Student: What surface does this antibody Fv cover on its target, an archaeal DUF424 domain-containing protein?

Target: MITMKVTNINGEILLAAADSELVGREFRSGRLHINVKPEFYGEMKVSDETFLSTMNICTIANLVGRHVIDLAIKANFIDPENVINIGDVPHAQMARMPE

Starting design: VH: EVQLQESGTELVKPGASVKISCKASGYNLNGYATHWVKQRPEQGLEWIGYIYPSVDLIKYNEKFKVKATLTADQSSSTAYMQLNSLTSEDSAVYFCKRPFDRRQSREYWGQGTTLTVSS VL: DIELTQSPSSLSASLGGKVTITCKASQDIGGFLGWYQHKPGKGPRLLIHYAENLVPGIPSRFRGSGSGRDYSFSISNLEGGDIATYYCLQDLEGETFGGGTKLEIK

A model of the two together, with the target as the first chain:
């Protein structure tokens, strides 16, 4: 299950998406840290397809979790080399290239 | 250029099956969901389901789960919808579509396949 | 299942005028709503995605707004080319189309 929030600002679309079970939790590994805040990642649960469709339209995406990251890699939104692991929790960001 | 080309008009008998095609050109079929939509004058538009090959996803509207089977052939860049046990209620125009991508100016739809199930 | 109640089912308006169509969802859909234009003999055309975002190339006289369960779509400065049936669609969970609104211009 995916939890995500979409923020519209002046035509910019920011997507924050996380595996639902991670929302509200904090993860640390050495110097790396992430707090999966509900106010940033939202409360709306969506299907895998809805998440992927939103990845097609966003200008910036912030992604946390194995399920979300694996989908984004398979759909060619994220280069695996740009994934940061905080323990067992992968995190990545994507910025849309203008066309 | 992105283009979705569907099979042409189909006239079939009740009880038969039909396989409608949707050929994608100008993009990699595997990298997007292909959705199917049914159009009838009094029912408007109804979503049937999608297939998304690169992420191994197939989803059906429950109303169509027994009626429709979605497949894709990566080598021919073609998505298919098979409709089984046809009745007059299946007479409709059927569209395939690809989701909107910000890098492009629109959502792409096939031209529609008119299916007539003769009674 | 998420249902969409689209109103009205038909509209008649004058060239240069403005019309408004509403779409009410059976539950909060969080802005996951698009607006489509459908003309006979053509595939539907996406105008607005995620409640209020114009698809590139769509004129700004088309507008969408709303949140939660309640969404609106308007067309200003009506042109003859706007004669069509308009649909809302939710894509939060599967897809559901509204019942449609047939627009005529006199």
């Amino acid at each position: 299950m995916i939890t995500m929030k979409v923020t519209n600002i002046n035509g910019e679309i920011l997507l924050a998406a996380a595996d639902s079970e991670l929302v509200g939790r904090e993860f640390r590994s050495g110097r790396l840290h992430i707090n999966v805040k509900p106010e940033f990642y939202g409360e709306m649960k969506v299907s895998d397809e809805t998440f992927l469709s939103t990845m097609n339209i966003c200008t910036i995406a912030n992604l946390v979790g194995r399920h979300v990251i694996d989908l984004a890699i398979k759909a060619n939104f994220i280069d695996p080399e740009n994934v940061i692991n905080i323990g067992d929790v992968p995190h990545a960001q994507m910025a849309r290239m203008p066309e | 250029e992105v283009q979705l080309q569907e099979s042409g008009t189909e006239l079939v008998k009740p009880g038969a099956s039909v396989k409608i095609s949707c050929k994608a050109s100008g993009y990699n079929l595997n990298g997007y969901a292909t959705h199917w939509v049914k159009q009838r004058p009094e029912q408007g538009l109804e979503w049937i389901g999608y297939i998304y090959p690169s992420v191994d996803l197939i989803k059906y509207n429950e109303k169509f789960k027994v009626k429709a089977t979605l497949t894709a052939d990566q080598s021919s860049s073609t998505a298919y919808m098979q409709l089984n046990s046809l009745t007059s209620e299946d007479s409709a125009v059927y569209f395939c579509k690809r989701p909107f991508d910000r890098r492009q100016s629109r959502e792409y739809w096939g031209q529609g396949t008119t299916l007539t199930v003769s009674s | 299942d998420i249902e969409l109640t689209q109103s009205p089912s038909s509209l008649s308006a004058s060239l240069g005028g403005k019309v408004t169509i509403t779409c009410k969802a059976s539950q909060d859909i969080g802005g996951f709503l698009g607006w489509y234009q459908h003309k006979p003999g053509k595939g539907p055309r996406l105008l607005i995605h995620y409640a209020e975002n114009l698809v590139p190339g769509i004129p700004s006289r088309f507008r969408g707004s709303g949140s939660g369960r309640d969404y609106s779509f308007s067309i200003s400065n009506l042109e003859g080319g706007d004669i069509a049936t308009y649909y809302c669609l939710q894509d939060l969970e599967g897809e559901t189309f509204g019942g449609g609104t047939k627009l005529e211009i006199k």

Tutor: It covers a patch of helices, strands and loops. The heavy chain (HC) lies over target L52, N56 and I57, while the light chain (LC) reaches target M4, V6, N8 and T50. Numbering runs sequentially along each chain, not by an antibody scheme, and residues without HC or LC belong to the target. All structures and outcomes here are computed, not measured.

Student: The first step is LC N53I, at a CDR-L2 asparagine that hydrogen-bonds to target N8. Would it make the binder better?

Tutor: Probably, yes, and it becomes the incumbent, the design that further mutations build on. The isoleucine rests against N8 and I13. Nonpolar contact may repay the lost hydrogen bond in this setting, though that need not hold in every background.

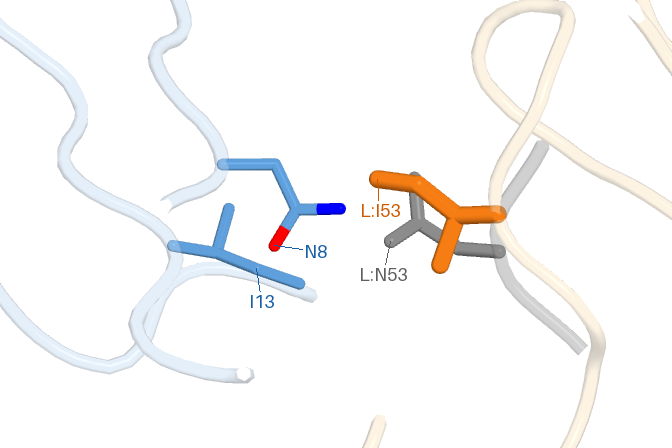
LC N53I beside target N8 and I13, with the old side chain gray, the new one orange and target residues blue. In every panel, a dashed line is a polar contact in that particular model; the text goes by what most predictions agree on, which may be fewer bonds.

Student: LC F32 in CDR-L1 touches M4, V46 and T50. Can you tell me whether LC F32L improves affinity?

Tutor: No, predicted affinity is steady, and the incumbent stays. Leucine reaches only T50, and LC L92 loses its backbone hydrogen bond to that residue. The contacts don't explain why these losses are tolerated.

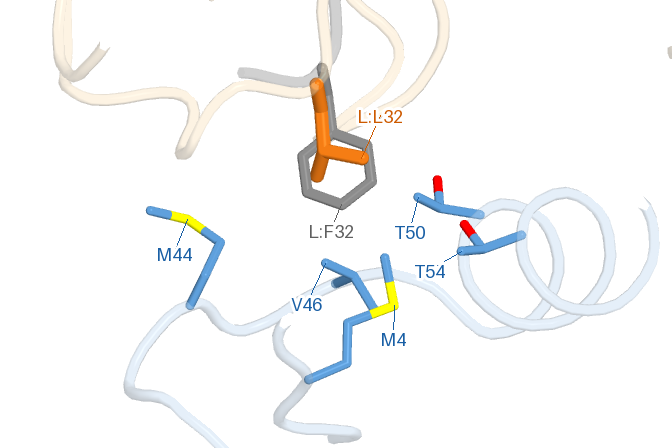
LC F32L with target M4, M44, V46, T50 and T54.

Student: HC S105 in CDR-H3 and LC E95 in CDR-L3 have no lasting contact with the target. Good or bad for binding: HC S105G with LC E95Q?

Tutor: Good, by prediction, and both join the incumbent. Neither new residue engages the target, and HC R102 stops leaning on I57, so the contacts don't account for the gain. Glycine may free the loop, or removing a negative charge may help, but neither mutation can be credited alone.

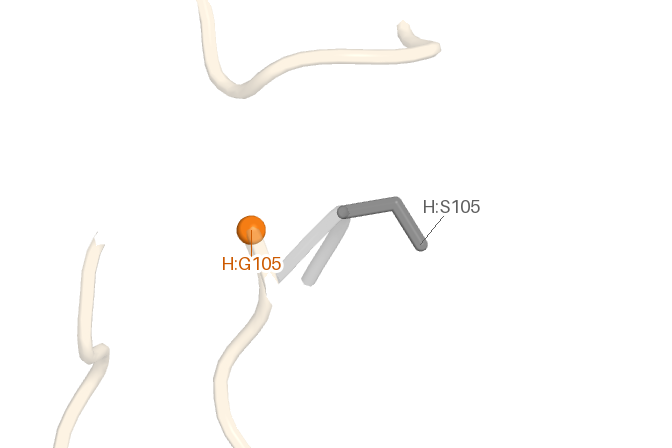
HC S105G, with no target residue near enough to draw.

Student: HC D101 in CDR-H3 lies against N56, and LC I29 in CDR-L1 grazes M44. Would HC D101N with LC I29L make the binder better?

Tutor: Probably not; it looks worse, and both are dropped. The asparagine hydrogen-bonds to N56 and the leucine still only grazes M44. HC R102 regains I57, while LC L92 loses V46. Losing the aspartate's charge may hurt, though the LC mutation could also be responsible.

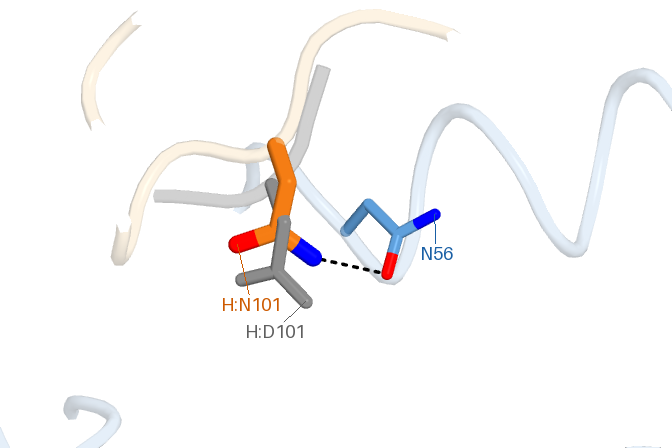
HC D101N next to target N56.

Student: HC G31 in CDR-H1 makes no consistent contact. Does HC G31F improve affinity?

Tutor: Yes, predicted affinity improves, making this the incumbent. The ring settles against A75 and N76, plausibly covering surface that glycine leaves bare. Other gains may contribute: HC S54 hydrogen-bonds to the K74 backbone, and HC R103 meets R96 and forms a backbone-to-backbone hydrogen bond with E99.

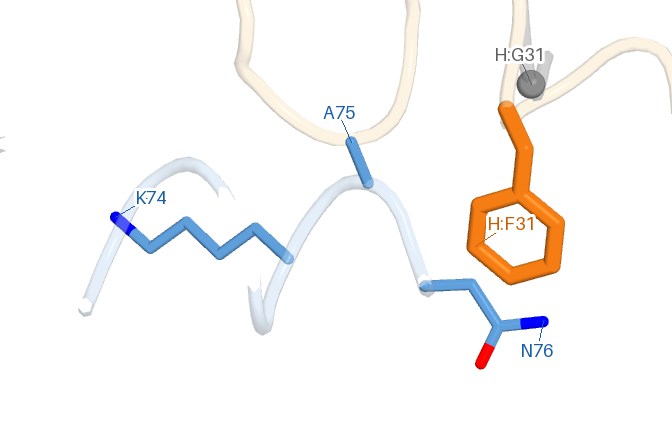
HC G31F with target K74, A75 and N76.

Student: LC I53 sits against N8 and I13. Good or bad for binding: LC I53L?

Tutor: Neither good nor bad, as modelled, so isoleucine stays. Leucine keeps I13 but lets go of N8, suggesting that exact shape matters little here.

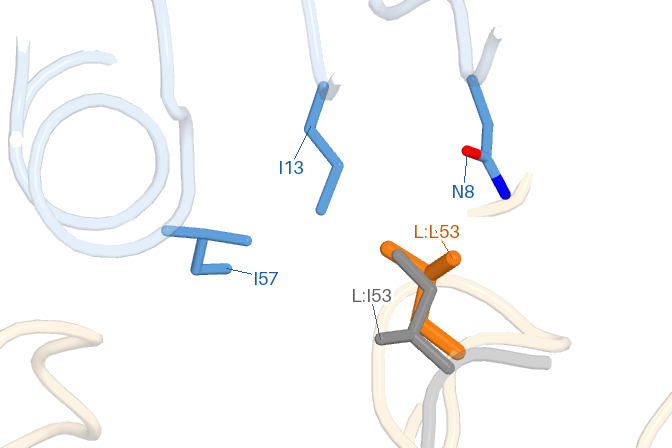
LC I53L with target N8, I13 and I57.

Student: HC F31 covers A75 and N76, and HC F100 in CDR-H3 touches I57. Would HC F31I with HC F100Y make the binder better?

Tutor: Probably not; it looks worse, and the incumbent holds. Both replacements keep those partners, but the HC H35 hydrogen bond to E49, the HC V55 contact with K74 and the HC D101 salt bridge to R96 disappear. Either the branched side chain or the added hydroxyl might shift the fit.

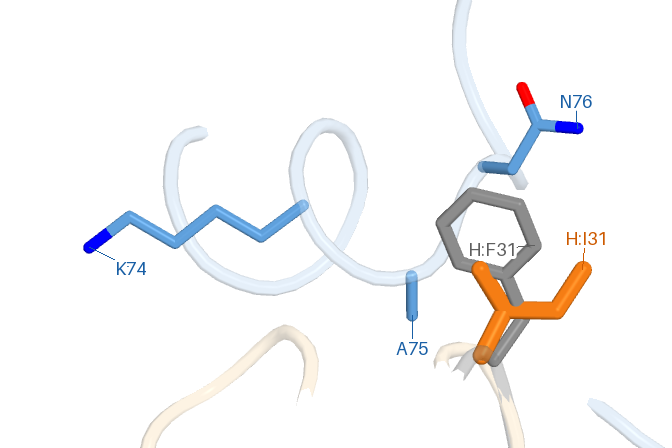
HC F31I beside target K74, A75 and N76.

Student: HC F31N changes the same ring over A75 and N76, and HC Q104D changes a CDR-H3 glutamine that hydrogen-bonds to E99. Does the pair improve affinity?

Tutor: No, predicted affinity drops sharply, and neither is kept. The asparagine only skims K74 and N76, the aspartate has no stable partner, and HC R103 loses its backbone bond and close fit with E99. Lost ring coverage and repulsion between aspartate and E99 are both plausible causes.

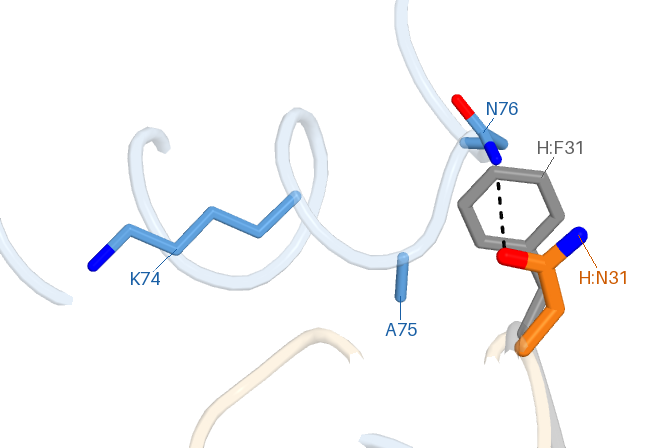
HC F31N near target K74, A75 and N76.

Student: HC Y52 in CDR-H2 rests on target L52. HC R103 in CDR-H3 lies against the like-charged R96 and holds E99 by a salt bridge and a backbone bond. Good or bad for binding: HC Y52H with HC R103E?

Tutor: Bad, by prediction, so the incumbent stands. Histidine only brushes E49, L52 and A75, while glutamate hardly reaches R96 and leaves E99. Reversing the charge might seem to suit R96, but the acidic E99 may oppose it. Thinner coverage of L52 could also explain the decline.

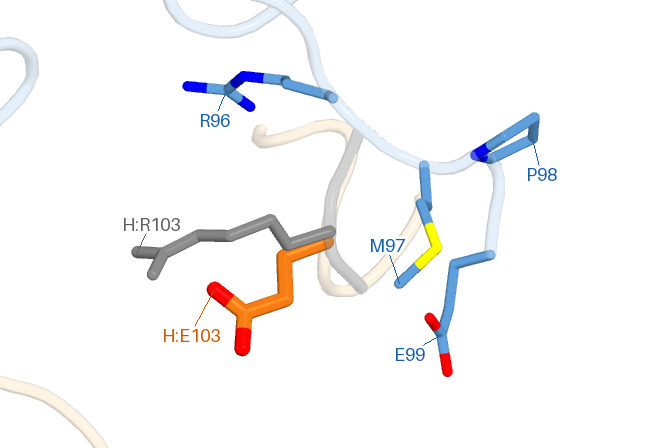
HC R103E with target R96, M97, P98 and E99.

Student: HC Y52 shares target L52 with HC V55, which also meets L71 and K74. Would HC Y52Q with HC V55S make the binder better?

Tutor: Probably not; it looks far worse and is discarded. Both make only glancing contact with L52 and A75, as serine also does with L71 and K74. This largely nonpolar patch likely needs hydrophobic cover from CDR-H2, although each mutation's share is unknown.

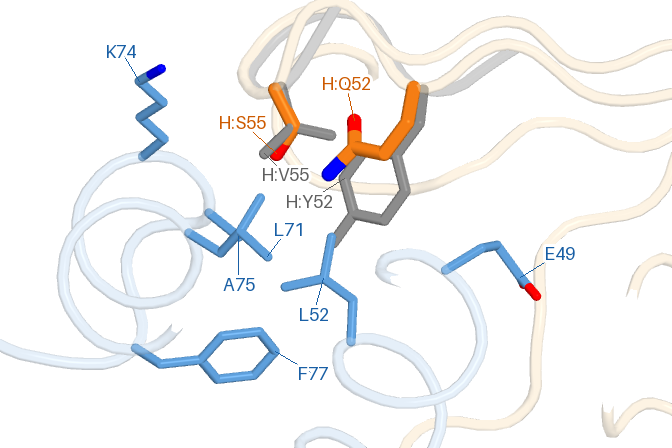
HC V55S and HC Y52Q with target E49, L52, L71, K74, A75 and F77.

Student: LC L92 in CDR-L3 touches M44 and hydrogen-bonds through its backbone to T50. Can you tell me whether LC L92I improves affinity?

Tutor: No, computed affinity is steady, and leucine remains. Isoleucine preserves both interactions and adds V46. The backbone bond needs no particular side chain, and the two isomers seem to serve equally well.

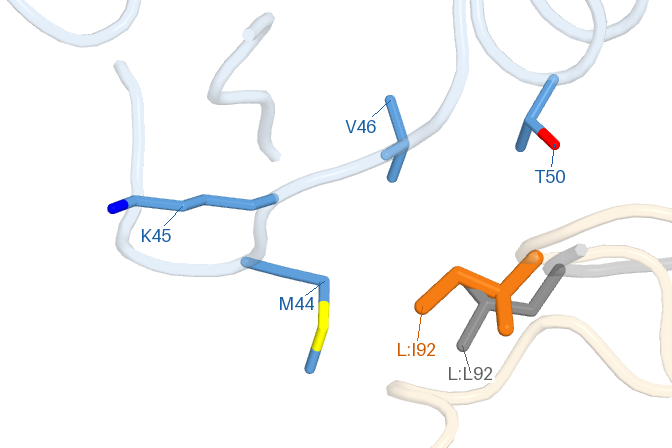
LC L92I with target M44, K45, V46 and T50.

Student: HC F31 lies over A75 and N76, and LC Y50 in CDR-L2 over V6. Good or bad for binding: HC F31I with LC Y50F?

Tutor: Bad, as modelled, and neither carries forward. Isoleucine keeps both partners and phenylalanine touches V6 and I57, but HC V55 loses K74 and HC R103 loosens its hold on E99. Both steps containing HC F31I fare worse, which points to the missing ring, though neither isolates it.

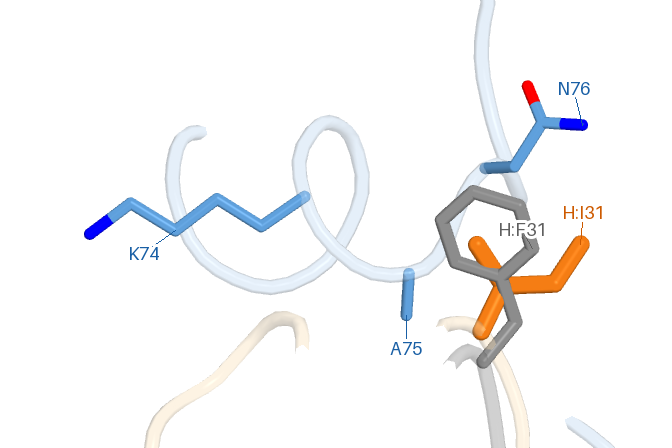
HC F31I with target K74, A75 and N76.

Student: HC D101 touches N56 and, in the incumbent, forms a salt bridge with R96. Would HC D101Y make the binder better?

Tutor: Probably not; it looks far worse, so aspartate stays. Tyrosine contacts N56 and M97 and hydrogen-bonds to the P98 backbone, but the salt bridge goes. So do the bonds from HC R102 to the I57 backbone and from HC R103 to the E99 backbone. A small acid probably helps organize this loop, which also fits the step containing HC D101N.

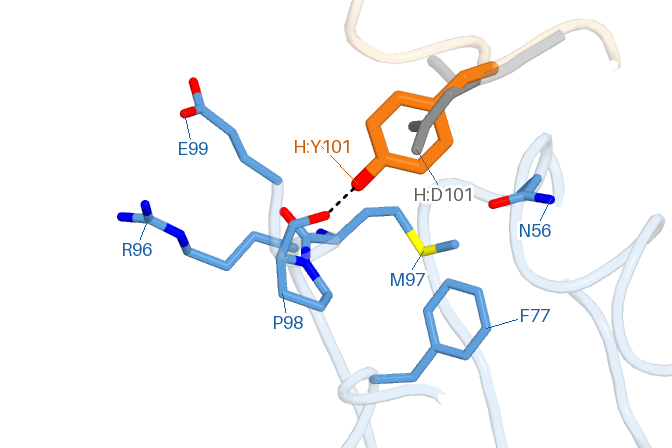
HC D101Y among target N56, F77, R96, M97, P98 and E99.

Student: HC Y32 in CDR-H1 leans on N56. Does HC Y32G improve affinity?

Tutor: No, predicted affinity drops, and the incumbent is unchanged. Glycine has no steady partner, the HC D101 salt bridge breaks, and HC R103 loses its backbone bond with E99. The ring may both cover N56 and brace CDR-H3.

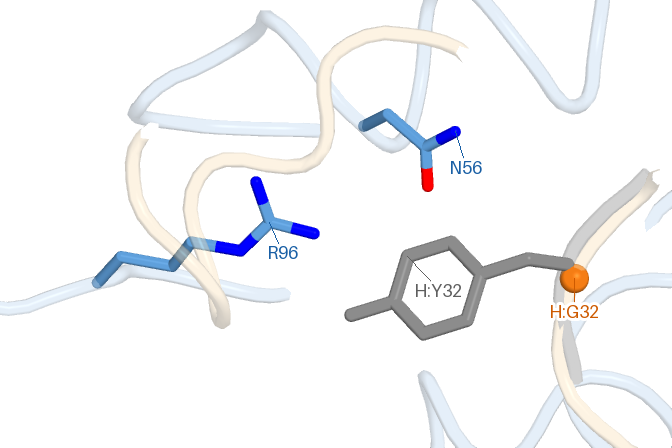
HC Y32G near target N56 and R96.

Student: LC Y50 rests against V6. Good or bad for binding: LC Y50R?

Tutor: Neither, by prediction, so tyrosine is retained. Arginine touches V6 and I57, and LC F32 gains M44, while LC D91 loses its backbone bond to T50. Arginine's long aliphatic stem may stand in for the ring.

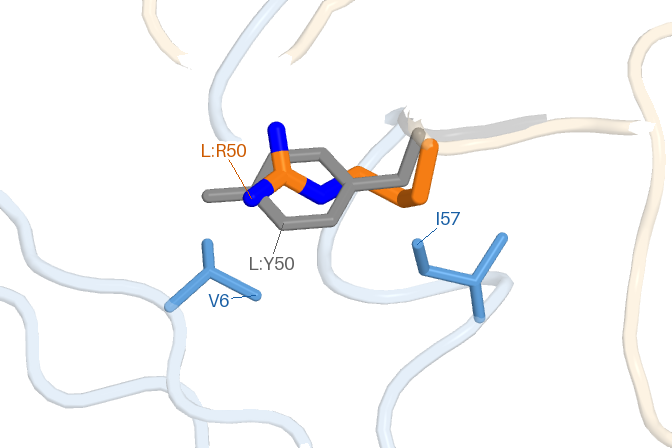
LC Y50R beside target V6 and I57.

Student: LC I53 contacts N8 and I13. Would LC I53N, restoring the starting residue, make the binder better?

Tutor: Probably not; it looks unchanged, and the incumbent stays. Asparagine hydrogen-bonds to N8 again and LC Y50 also reaches N8, while HC H35 and LC D91 lose their hydrogen bonds to the target. Isoleucine's early advantage apparently depends on the rest of the design, and the contacts don't show why.

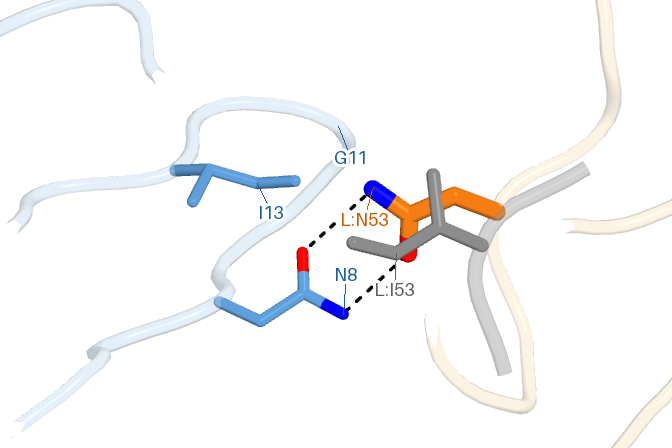
LC I53N with target N8, G11 and I13.

Student: Which design is best overall?

Tutor: The incumbent with HC G31F, HC S105G, LC N53I and LC E95Q. It is predicted to bind far better than the start, with a confidently modelled interface.

Final design: VH: EVQLQESGTELVKPGASVKISCKASGYNLNFYATHWVKQRPEQGLEWIGYIYPSVDLIKYNEKFKVKATLTADQSSSTAYMQLNSLTSEDSAVYFCKRPFDRRQGREYWGQGTTLTVSS VL: DIELTQSPSSLSASLGGKVTITCKASQDIGGFLGWYQHKPGKGPRLLIHYAEILVPGIPSRFRGSGSGRDYSFSISNLEGGDIATYYCLQDLEGQTFGGGTKLEIK

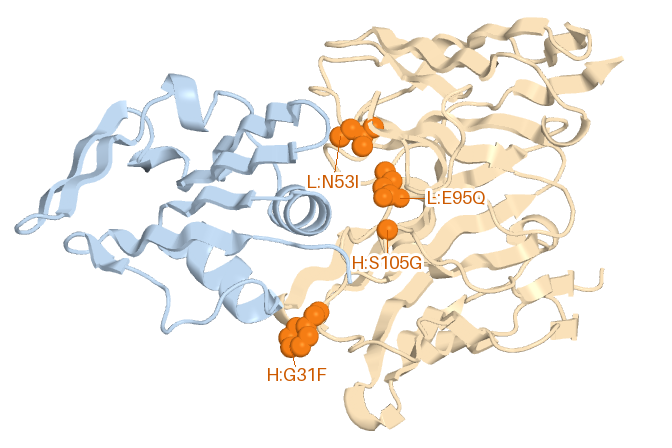
The whole final complex, with the target pale blue, the binder pale orange and side chains that differ from the start as orange spheres.

Student: What does this target want from a binder?

Tutor: The predictions favor an interface carried by the HC loops. Single mutations support phenylalanine at HC 31 over A75 and N76, tyrosine at HC 32 against N56, and a small acid at HC 101 facing R96. Paired mutations suggest, less firmly, aromatic or hydrophobic side chains at HC 52 and HC 55 around target L52, and HC R103 and HC Q104 beside E99. HC G105 and LC Q95 are favored as a pair, for unclear reasons.

The LC is more forgiving: LC 32 accepts leucine, LC 50 arginine, LC 53 leucine or asparagine, and LC 92 isoleucine. The predictions argue against removing the CDR-H1 rings, covering target L52 with smaller polar residues, placing acids near E99, or trading the R96 salt bridge for a bulky neutral side chain.